Student: What surface of the target does this antibody Fv cover?

Tutor: A largely hydrophobic patch of loops and short helices, edged with acidic residues, on azurin from Methylobacillus flagellatus. Every structure and outcome here is a model's prediction, not an experimental finding.

Student: The azurin sequence is: ASNCEVNVSAGDSMAFNTRSIDIPKSCKEFTVNFAHTGTASKAGMGHNWVLARSADVNDLAKAGVEAGIDKNFIPPNDPRVLAYTPLVGGGEKTSVTFKPSILKDGESYSFYCSFAFHSFMMRGTVKLVD

The starting binder is: VH: QVQLQESGPGLVKPSETLSLTCTVSGFSVSNHFWHWVRQAPGKGLEWLGVILGGRITIYNTPFTSRLTISVDTSKNQFSLKLSSVTAADTAVYYCARDLGLQQLHWGQGTLVTVSS VL: EIVLTQSPDFQSVTPKEKVTITCRASQSFKYFLHWYQQKPDQSPKLLIKHVKTLESGIPSRFSGSGSGTDFTLTINSLEAEDAATYYCQQALEITITFGQGTKLEIK

The predicted pose of the binder on its target:
């Protein structure tokens, strides 16, 4: 895989395969390939990958519960959501590509799963690196 | 197809620890959310707590000092321990599987009586 | 903590009667409320999910409605087998709360 791409997965144990993602500043675009490695359905154990400032994750997760599964448990048109994949169920894959220039040096960023209540367990850090 | 069976002593003495086990078949206990709920005779339902993915526990506030929920992956079980019990802890205890979004599928329940 | 208050606590009912049970929440929400039916000496059974969606196998005489702070369970033509206690449950927060229950008995 290229230096501007990462494979992230989560399964029925509600854990991402990594706790951190480093994004080289040299990347014009960065791609997250996300796979659900479990067997459970989207409606019962859906997962996604959502990027936000670390300080915003708790509020976004709460707002996401009200938005519902039809909106991927993501508040629609919320500028605090920097990038996201749709929810997927077991055996499914998805991806998102974004420009790392949306991230600012010195600020703290996180990825999380927006499915209701999963962010208690499903979070990691995102850092720009040289 | 998932089945839940509560087991444990039906009688517990005051001041002792109430200990119950829920045996899960059809799914790994390390997956999903698993709840304990109780119902005192003639009373309503009282949520006790949840264990998320076998790792993180969240307890109802009145029980935080007395309640422990844990998992035994080798036996595919999750358990409840409630310390320092009194007659007020007499209840039917249910384990439950979270089907997603807090939709509960309940076991059959087991009565625990706290009496000298 | 979200408190759910049901009304009535108890109702004596006649077959074929339309029955309405209410659940009032201490905080406003519009989607994440479930209803359970508990027959005597049985465990609770999911009846209605997300305010208005019937669980598989539940008869169409049951319906749910509401949003904000006020939610309603309706049995449009009561049958004798519907004698049970009904509980509302909030699903907005990870910490679950239930209403105190509404018991229906056949006259």

Tutor: Numbering runs sequentially along each chain. Binder residues carry VH or VL; the others are azurin's.

Student: In CDR-H2, VH I58 rests against F120. Could you help me understand how VH I58→F affects recognition?

Tutor: Predicted recognition looks essentially the same, so the start remains the running best. The ring still meets F120, while the binder's hydrogen bonds to the S13 backbone disappear. Extra bulk seems to offer no net benefit.

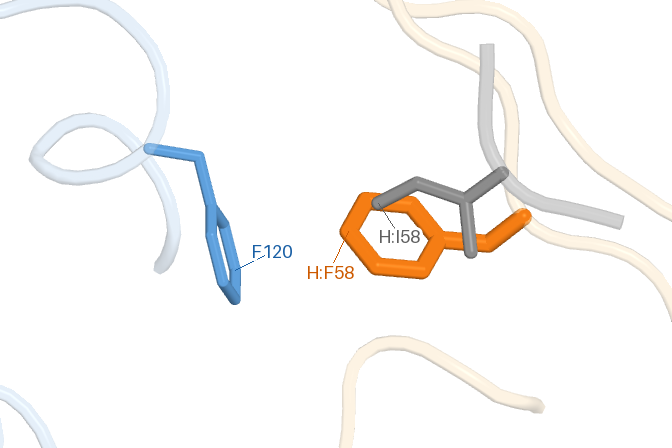
VH I58→F beside F120, with the old side chain gray, the new one orange and target residues blue. The close-ups each come from a single predicted structure, whose polar contacts are dashed; some don't hold up in repeat predictions, and the text doesn't count them.

Student: VH Q102 in CDR-H3 lies against F117. Would I regret ordering VH Q102→M?

Tutor: Not really; predicted binding is about unchanged, and glutamine stays. Methionine also contacts F117, suggesting that either slim, flexible side chain can serve.

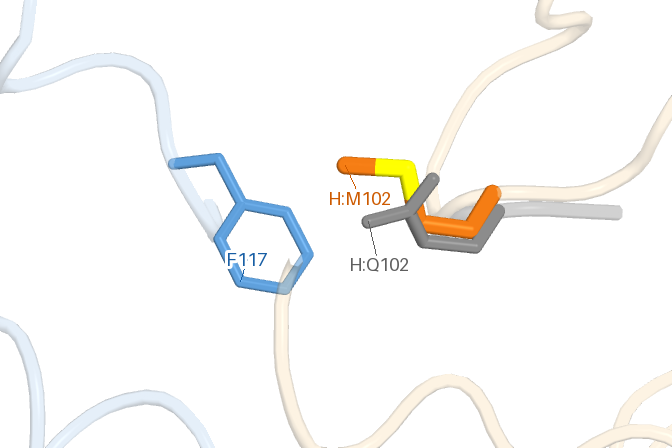
VH Q102→M beside azurin's F117.

Student: VH L52 in CDR-H2 touches F120 and M121. Explain what VH L52→W does to binding.

Tutor: It severely impairs predicted binding and is dropped. No reliable bound arrangement emerges, so I can only infer that tryptophan is too large for leucine's space.

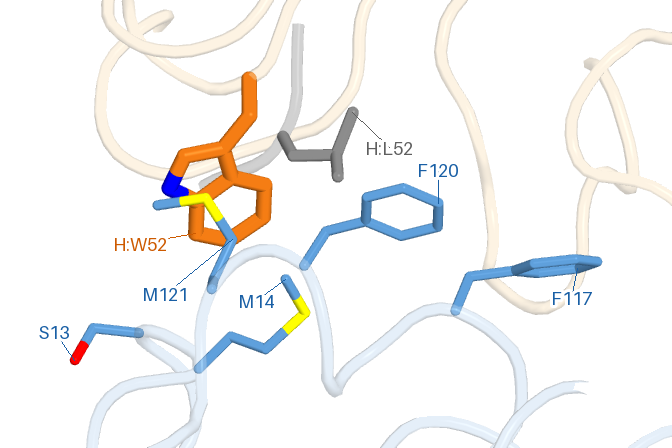
VH L52→W with S13, M14, F117, F120 and M121.

Student: Returning to the glutamine against F117, does VH Q102→Y retain, exceed or fall short of the running best's binding?

Tutor: It falls far short in the prediction, and the binder cannot be placed with confidence. Since methionine is tolerated, the trouble may be tyrosine's wide, rigid ring.

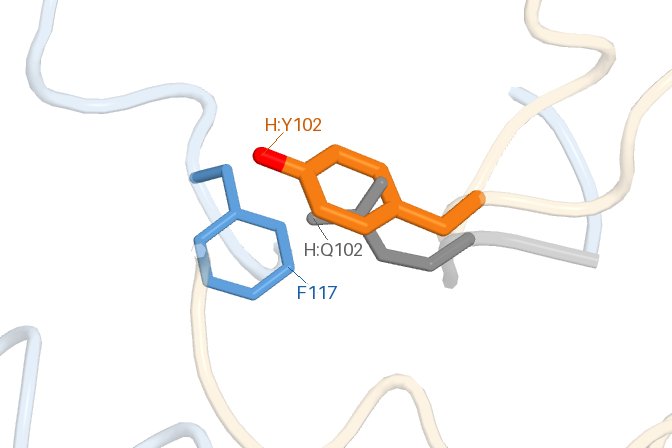
VH Q102→Y beside azurin's F117.

Student: VL K30 in CDR-L1 only grazes E66. Could you tell me whether VL K30→R tends to improve or spoil binding?

Tutor: It seems to do neither in the model, so lysine stays. Arginine forms a salt bridge with D70 and a hydrogen bond to the A67 backbone. These may only just repay the cost of shedding water.

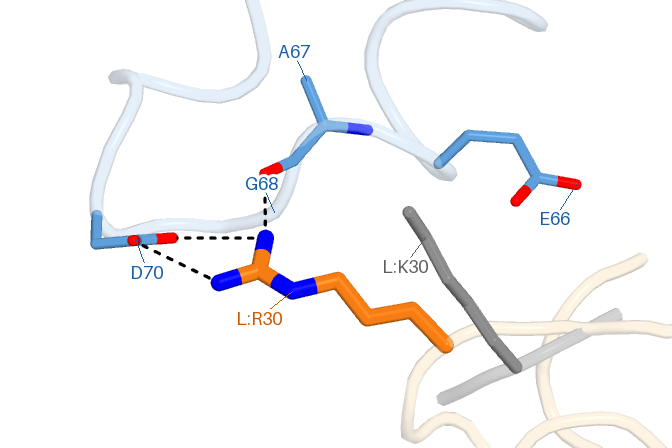
VL K30→R with E66, A67, G68 and D70.

Student: VH H32 in CDR-H1 leans on M45. I wonder how VH H32→Q affects recognition.

Tutor: Computed recognition is much the same, and the mutation is left behind. Glutamine merely brushes M14 and M45, which suggests that histidine's contact contributes little.

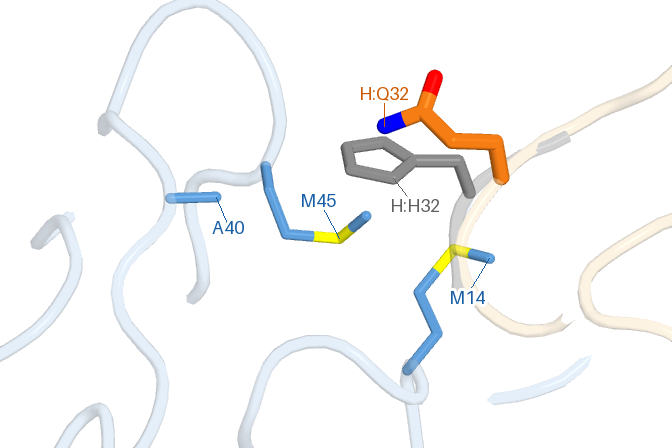
VH H32→Q with M14, A40 and M45.

Student: VH I56 in CDR-H2 contacts M121. Is VH I56→W something I'd regret ordering?

Tutor: Probably; predicted binding gets much worse. Despite its size, tryptophan hardly engages F120 or M121. VH F33 also loses F117, and the hydrogen bonds to S13 go. The bulky double ring may disturb how the binder sits.

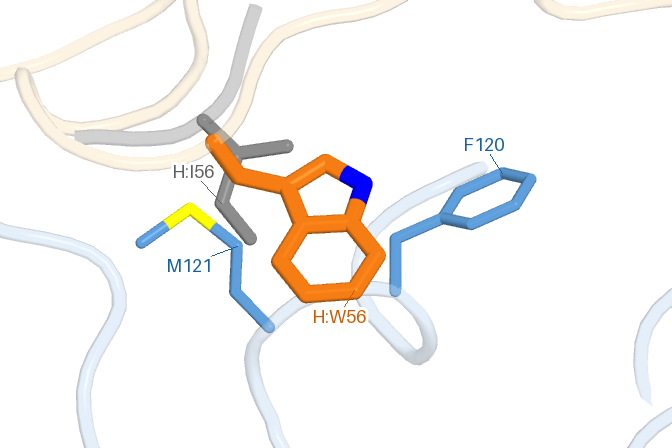
VH I56→W beside F120 and M121.

Student: Then explain what VH I56→F does, replacing that same isoleucine against M121.

Tutor: It leaves modelled binding about unchanged and is not kept. Phenylalanine covers both F120 and M121, but VH I58 loses F120. This smaller ring apparently fits, though it may just take over its neighbour's job.

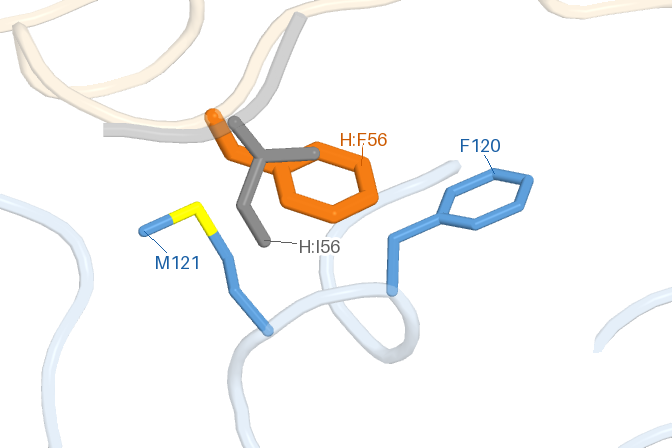
VH I56→F beside F120 and M121.

Student: VL L92 in CDR-L3 sits against V65 and E66. Determine how VL L92→F compares with the running best.

Tutor: It retains the predicted binding, so leucine stays. The ring touches the same residues, and its added surface seems to find nothing new to cover.

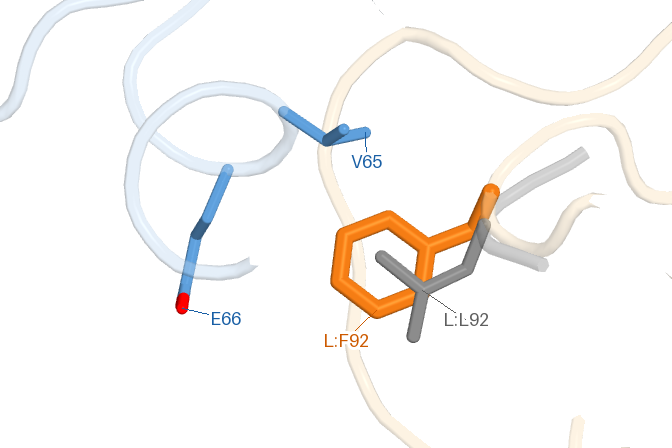
VL L92→F beside V65 and E66.

Student: VH S30 in CDR-H1 scarcely reaches S13. Does VH S30→Y tend to improve or spoil binding?

Tutor: Neither, by the prediction, and serine stays. Tyrosine also only skims S13, so this position is probably too peripheral to make use of a ring.

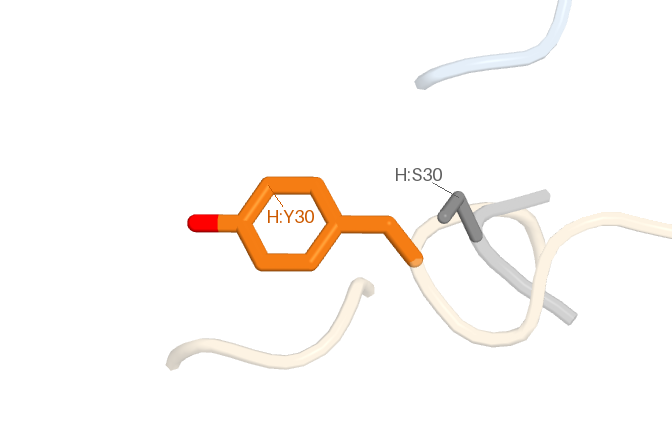
VH S30→Y, with no target residue near enough to be drawn.

Student: VL F32 in CDR-L1 touches V65, E66 and F73. Help me understand the effect of VL F32→Y on recognition.

Tutor: Predicted recognition holds about level, leaving the running best as it is. Tyrosine stays against V65 and hydrogen-bonds to its backbone, but gives up close contact with E66 and F73. The gain and losses may cancel.

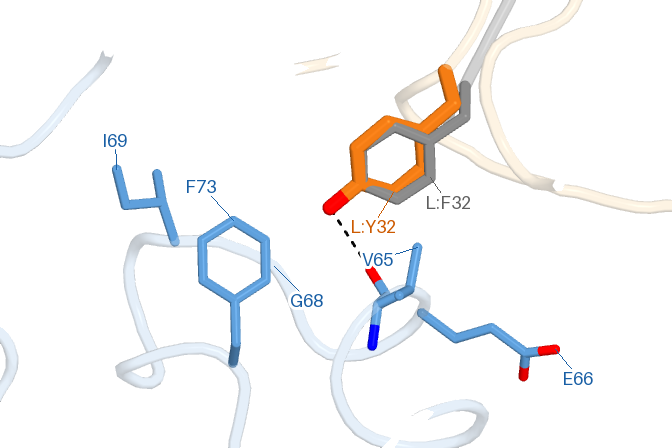
VL F32→Y with V65, E66, G68, I69 and F73.

Student: Back to the CDR-H1 histidine on M45: would I regret ordering VH H32→Y?

Tutor: No, it improves predicted binding and becomes the running best. Tyrosine keeps the M45 contact, and VH I56 now reaches F120 too. Methionine's polarisable sulfur pairs well with aromatic faces, so the larger ring plausibly makes a better partner.

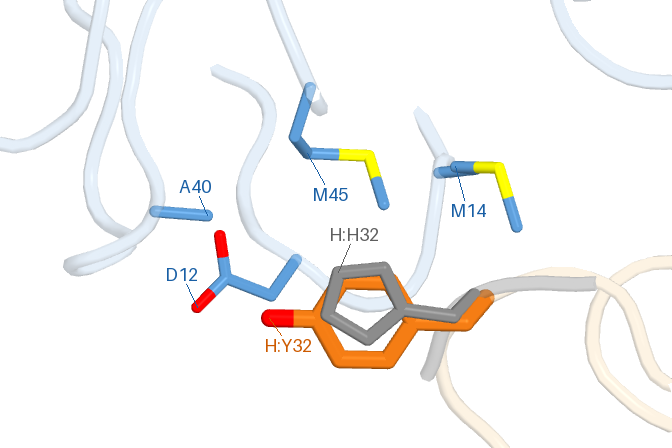
VH H32→Y with D12, M14, A40 and M45.

Student: With that tyrosine carried forward, VH I56 touches F120 and M121. Explain what VH I56→L does.

Tutor: It enhances predicted binding and joins the running best. Leucine keeps both partners, while VL L92 picks up V65 and VH L52 lets go of F120. The contacts don't settle why it helps; branching farther from the backbone may give a better fit without tryptophan's bulk.

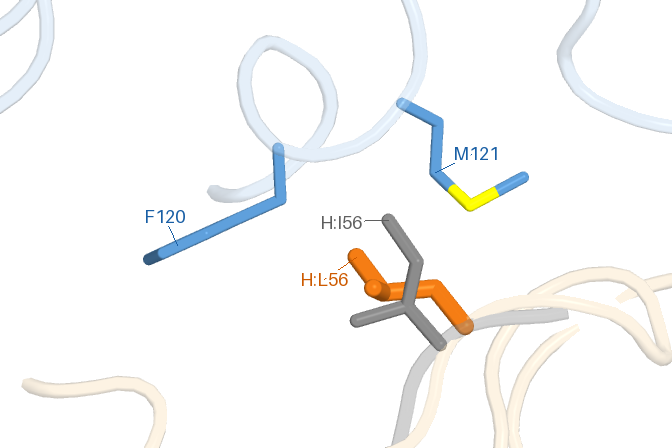
VH I56→L beside F120 and M121.

Student: VL F29 in CDR-L1 makes only glancing contact with E66. Does VL F29→H retain, exceed or fall short of the running best's binding?

Tutor: It retains it in the model and is not adopted. Histidine is similarly marginal at E66, so neither ring seems to carry much of the interface.

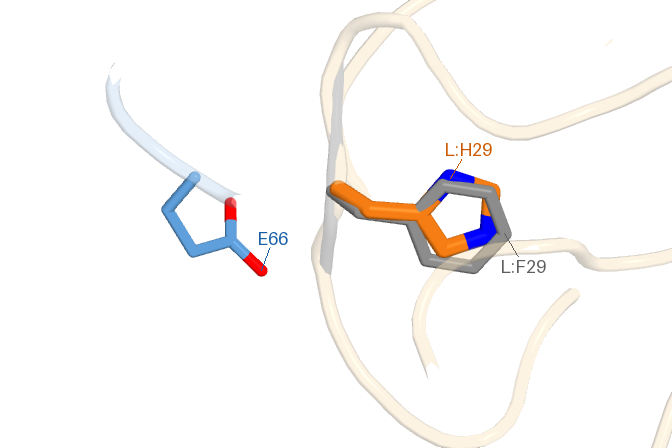
VL F29→H near azurin's E66.

Student: In the running best, VL F32 lies against just V65. Could you tell me whether VL F32→L improves or spoils binding?

Tutor: It is predicted to improve it, and the mutation is carried forward. Leucine keeps V65, VL K30 and VL Y31 settle against E66, and VL Y31 hydrogen-bonds to the V65 backbone, although VL L92 loses V65. A side chain smaller than phenylalanine or tyrosine may let CDR-L1 draw closer.

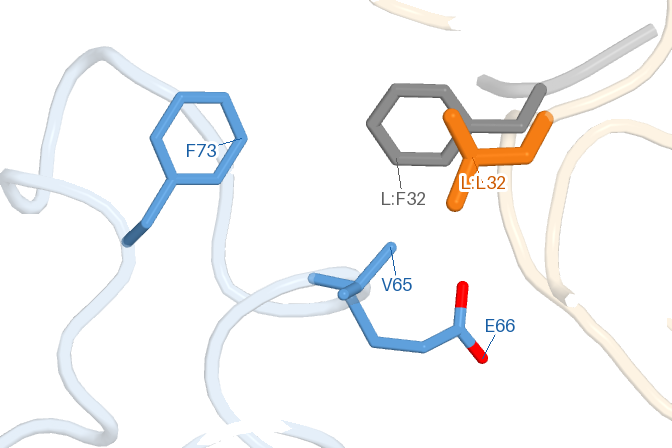
VL F32→L with V65, E66 and F73.

Student: VH N31 in CDR-H1 touches D12 and hydrogen-bonds to the S13 backbone. I wonder what VH N31→K does to recognition.

Tutor: Predicted recognition suffers, so asparagine stays. Lysine remains against D12 and forms a salt bridge with it, but loses the bond to S13. An ion pair on a long, flexible side chain may be worth less than that short, directed hydrogen bond.

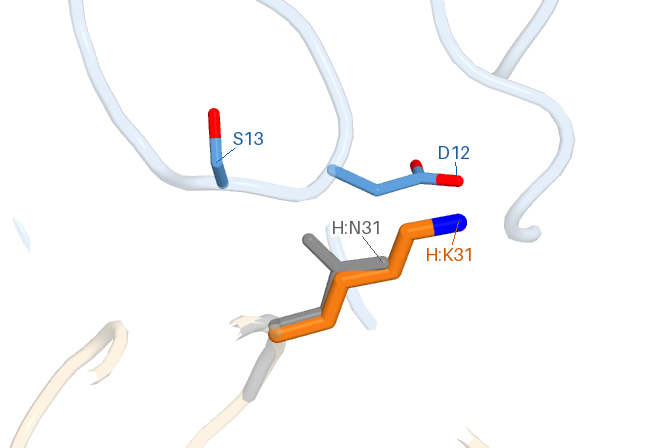
VH N31→K beside D12 and S13.

Student: VL L92 now rests on E66. Would I regret ordering VL L92→V?

Tutor: Not really; expected binding is about the same, and leucine stays. The shorter valine only brushes V65, E66 and F117. With phenylalanine also neutral earlier, close packing here seems to matter little.

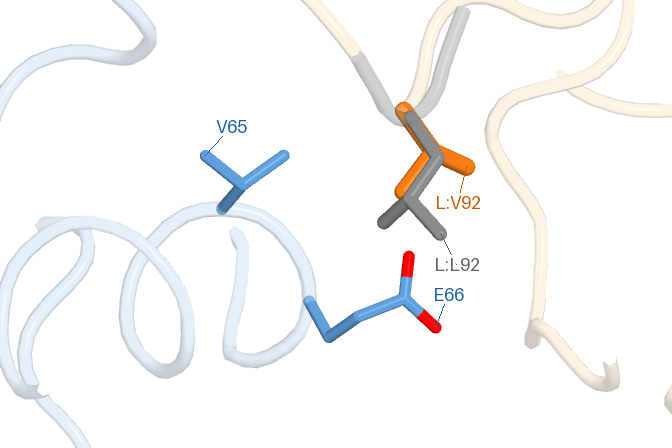
VL L92→V beside V65 and E66.

Student: VH Q102 still contacts F117. Explain what VH Q102→M does in a trial on the present running best.

Tutor: It again leaves predicted binding essentially unchanged, and glutamine is kept. Methionine meets F117 as before, suggesting that shape matters more here than hydrophobicity.

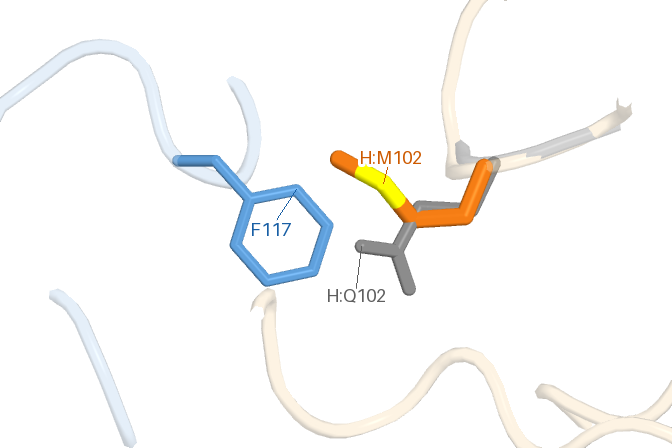
VH Q102→M next to azurin's F117.

Student: VH Y32 now lies against A40 as well as M45. Determine how VH Y32→L compares with the running best.

Tutor: Its predicted binding falls short, so tyrosine stays. Leucine keeps M45 and gains a backbone-to-backbone hydrogen bond with D12, but loses A40, while VL Y31 loses its hold on V65, E66 and G68. Tyrosine's long, flat side chain may fill this spot better than leucine, histidine or glutamine.

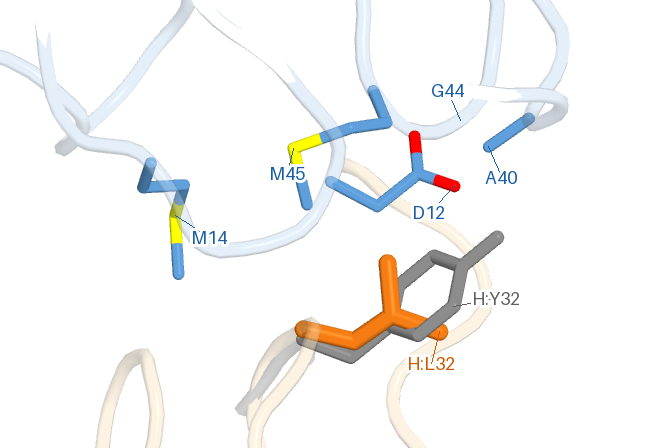
VH Y32→L with D12, M14, A40, G44 and M45.

Student: Which design is best overall?

Tutor: The one with VH H32→Y + VH I56→L + VL F32→L. It is predicted to bind far better than the start, and its interface is modelled with confidence.

Its sequence is: VH: QVQLQESGPGLVKPSETLSLTCTVSGFSVSNYFWHWVRQAPGKGLEWLGVILGGRLTIYNTPFTSRLTISVDTSKNQFSLKLSSVTAADTAVYYCARDLGLQQLHWGQGTLVTVSS VL: EIVLTQSPDFQSVTPKEKVTITCRASQSFKYLLHWYQQKPDQSPKLLIKHVKTLESGIPSRFSGSGSGTDFTLTINSLEAEDAATYYCQQALEITITFGQGTKLEIK

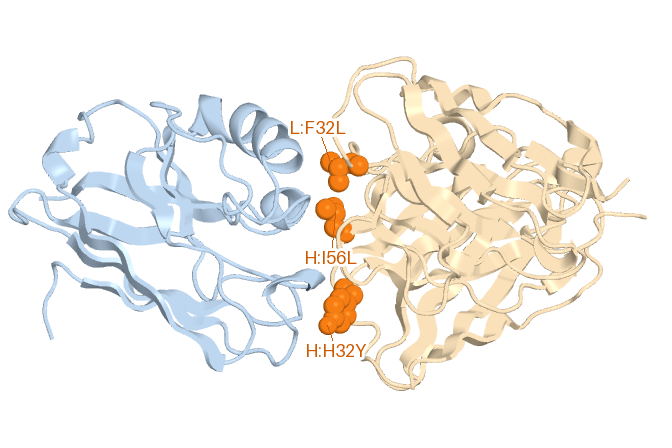
The whole final complex, with azurin pale blue, the binder pale orange and the side chains that differ from the start as orange spheres.

Student: So what does this target want from a binder?

Tutor: The predictions favor well-fitted hydrophobic side chains over sheer size: tyrosine at VH 32 against A40 and M45, leucine at VH 56 against F120 and M121, and leucine at VL 32 against V65, with VL Y31 hydrogen-bonding alongside.

In the rest of the modelled interface, VH F33 covers M14, F117 and H118, and VH L101 meets F73. The aliphatic VH L52, VH I58 and VL I94 share the patch formed by F117, F120 and M121. At the polar edge, VH N31 bonds to the S13 backbone, and VH R55 to the backbones of S13 and M14. Several of these are never mutated, so their importance is inferred from contacts alone.

The predictions also favor keeping a slim side chain at VH 102 and asparagine at VH 31, and neither new salt bridge brings a gain. Above all, they favor avoiding tryptophan at VH 52 or VH 56 and tyrosine at VH 102.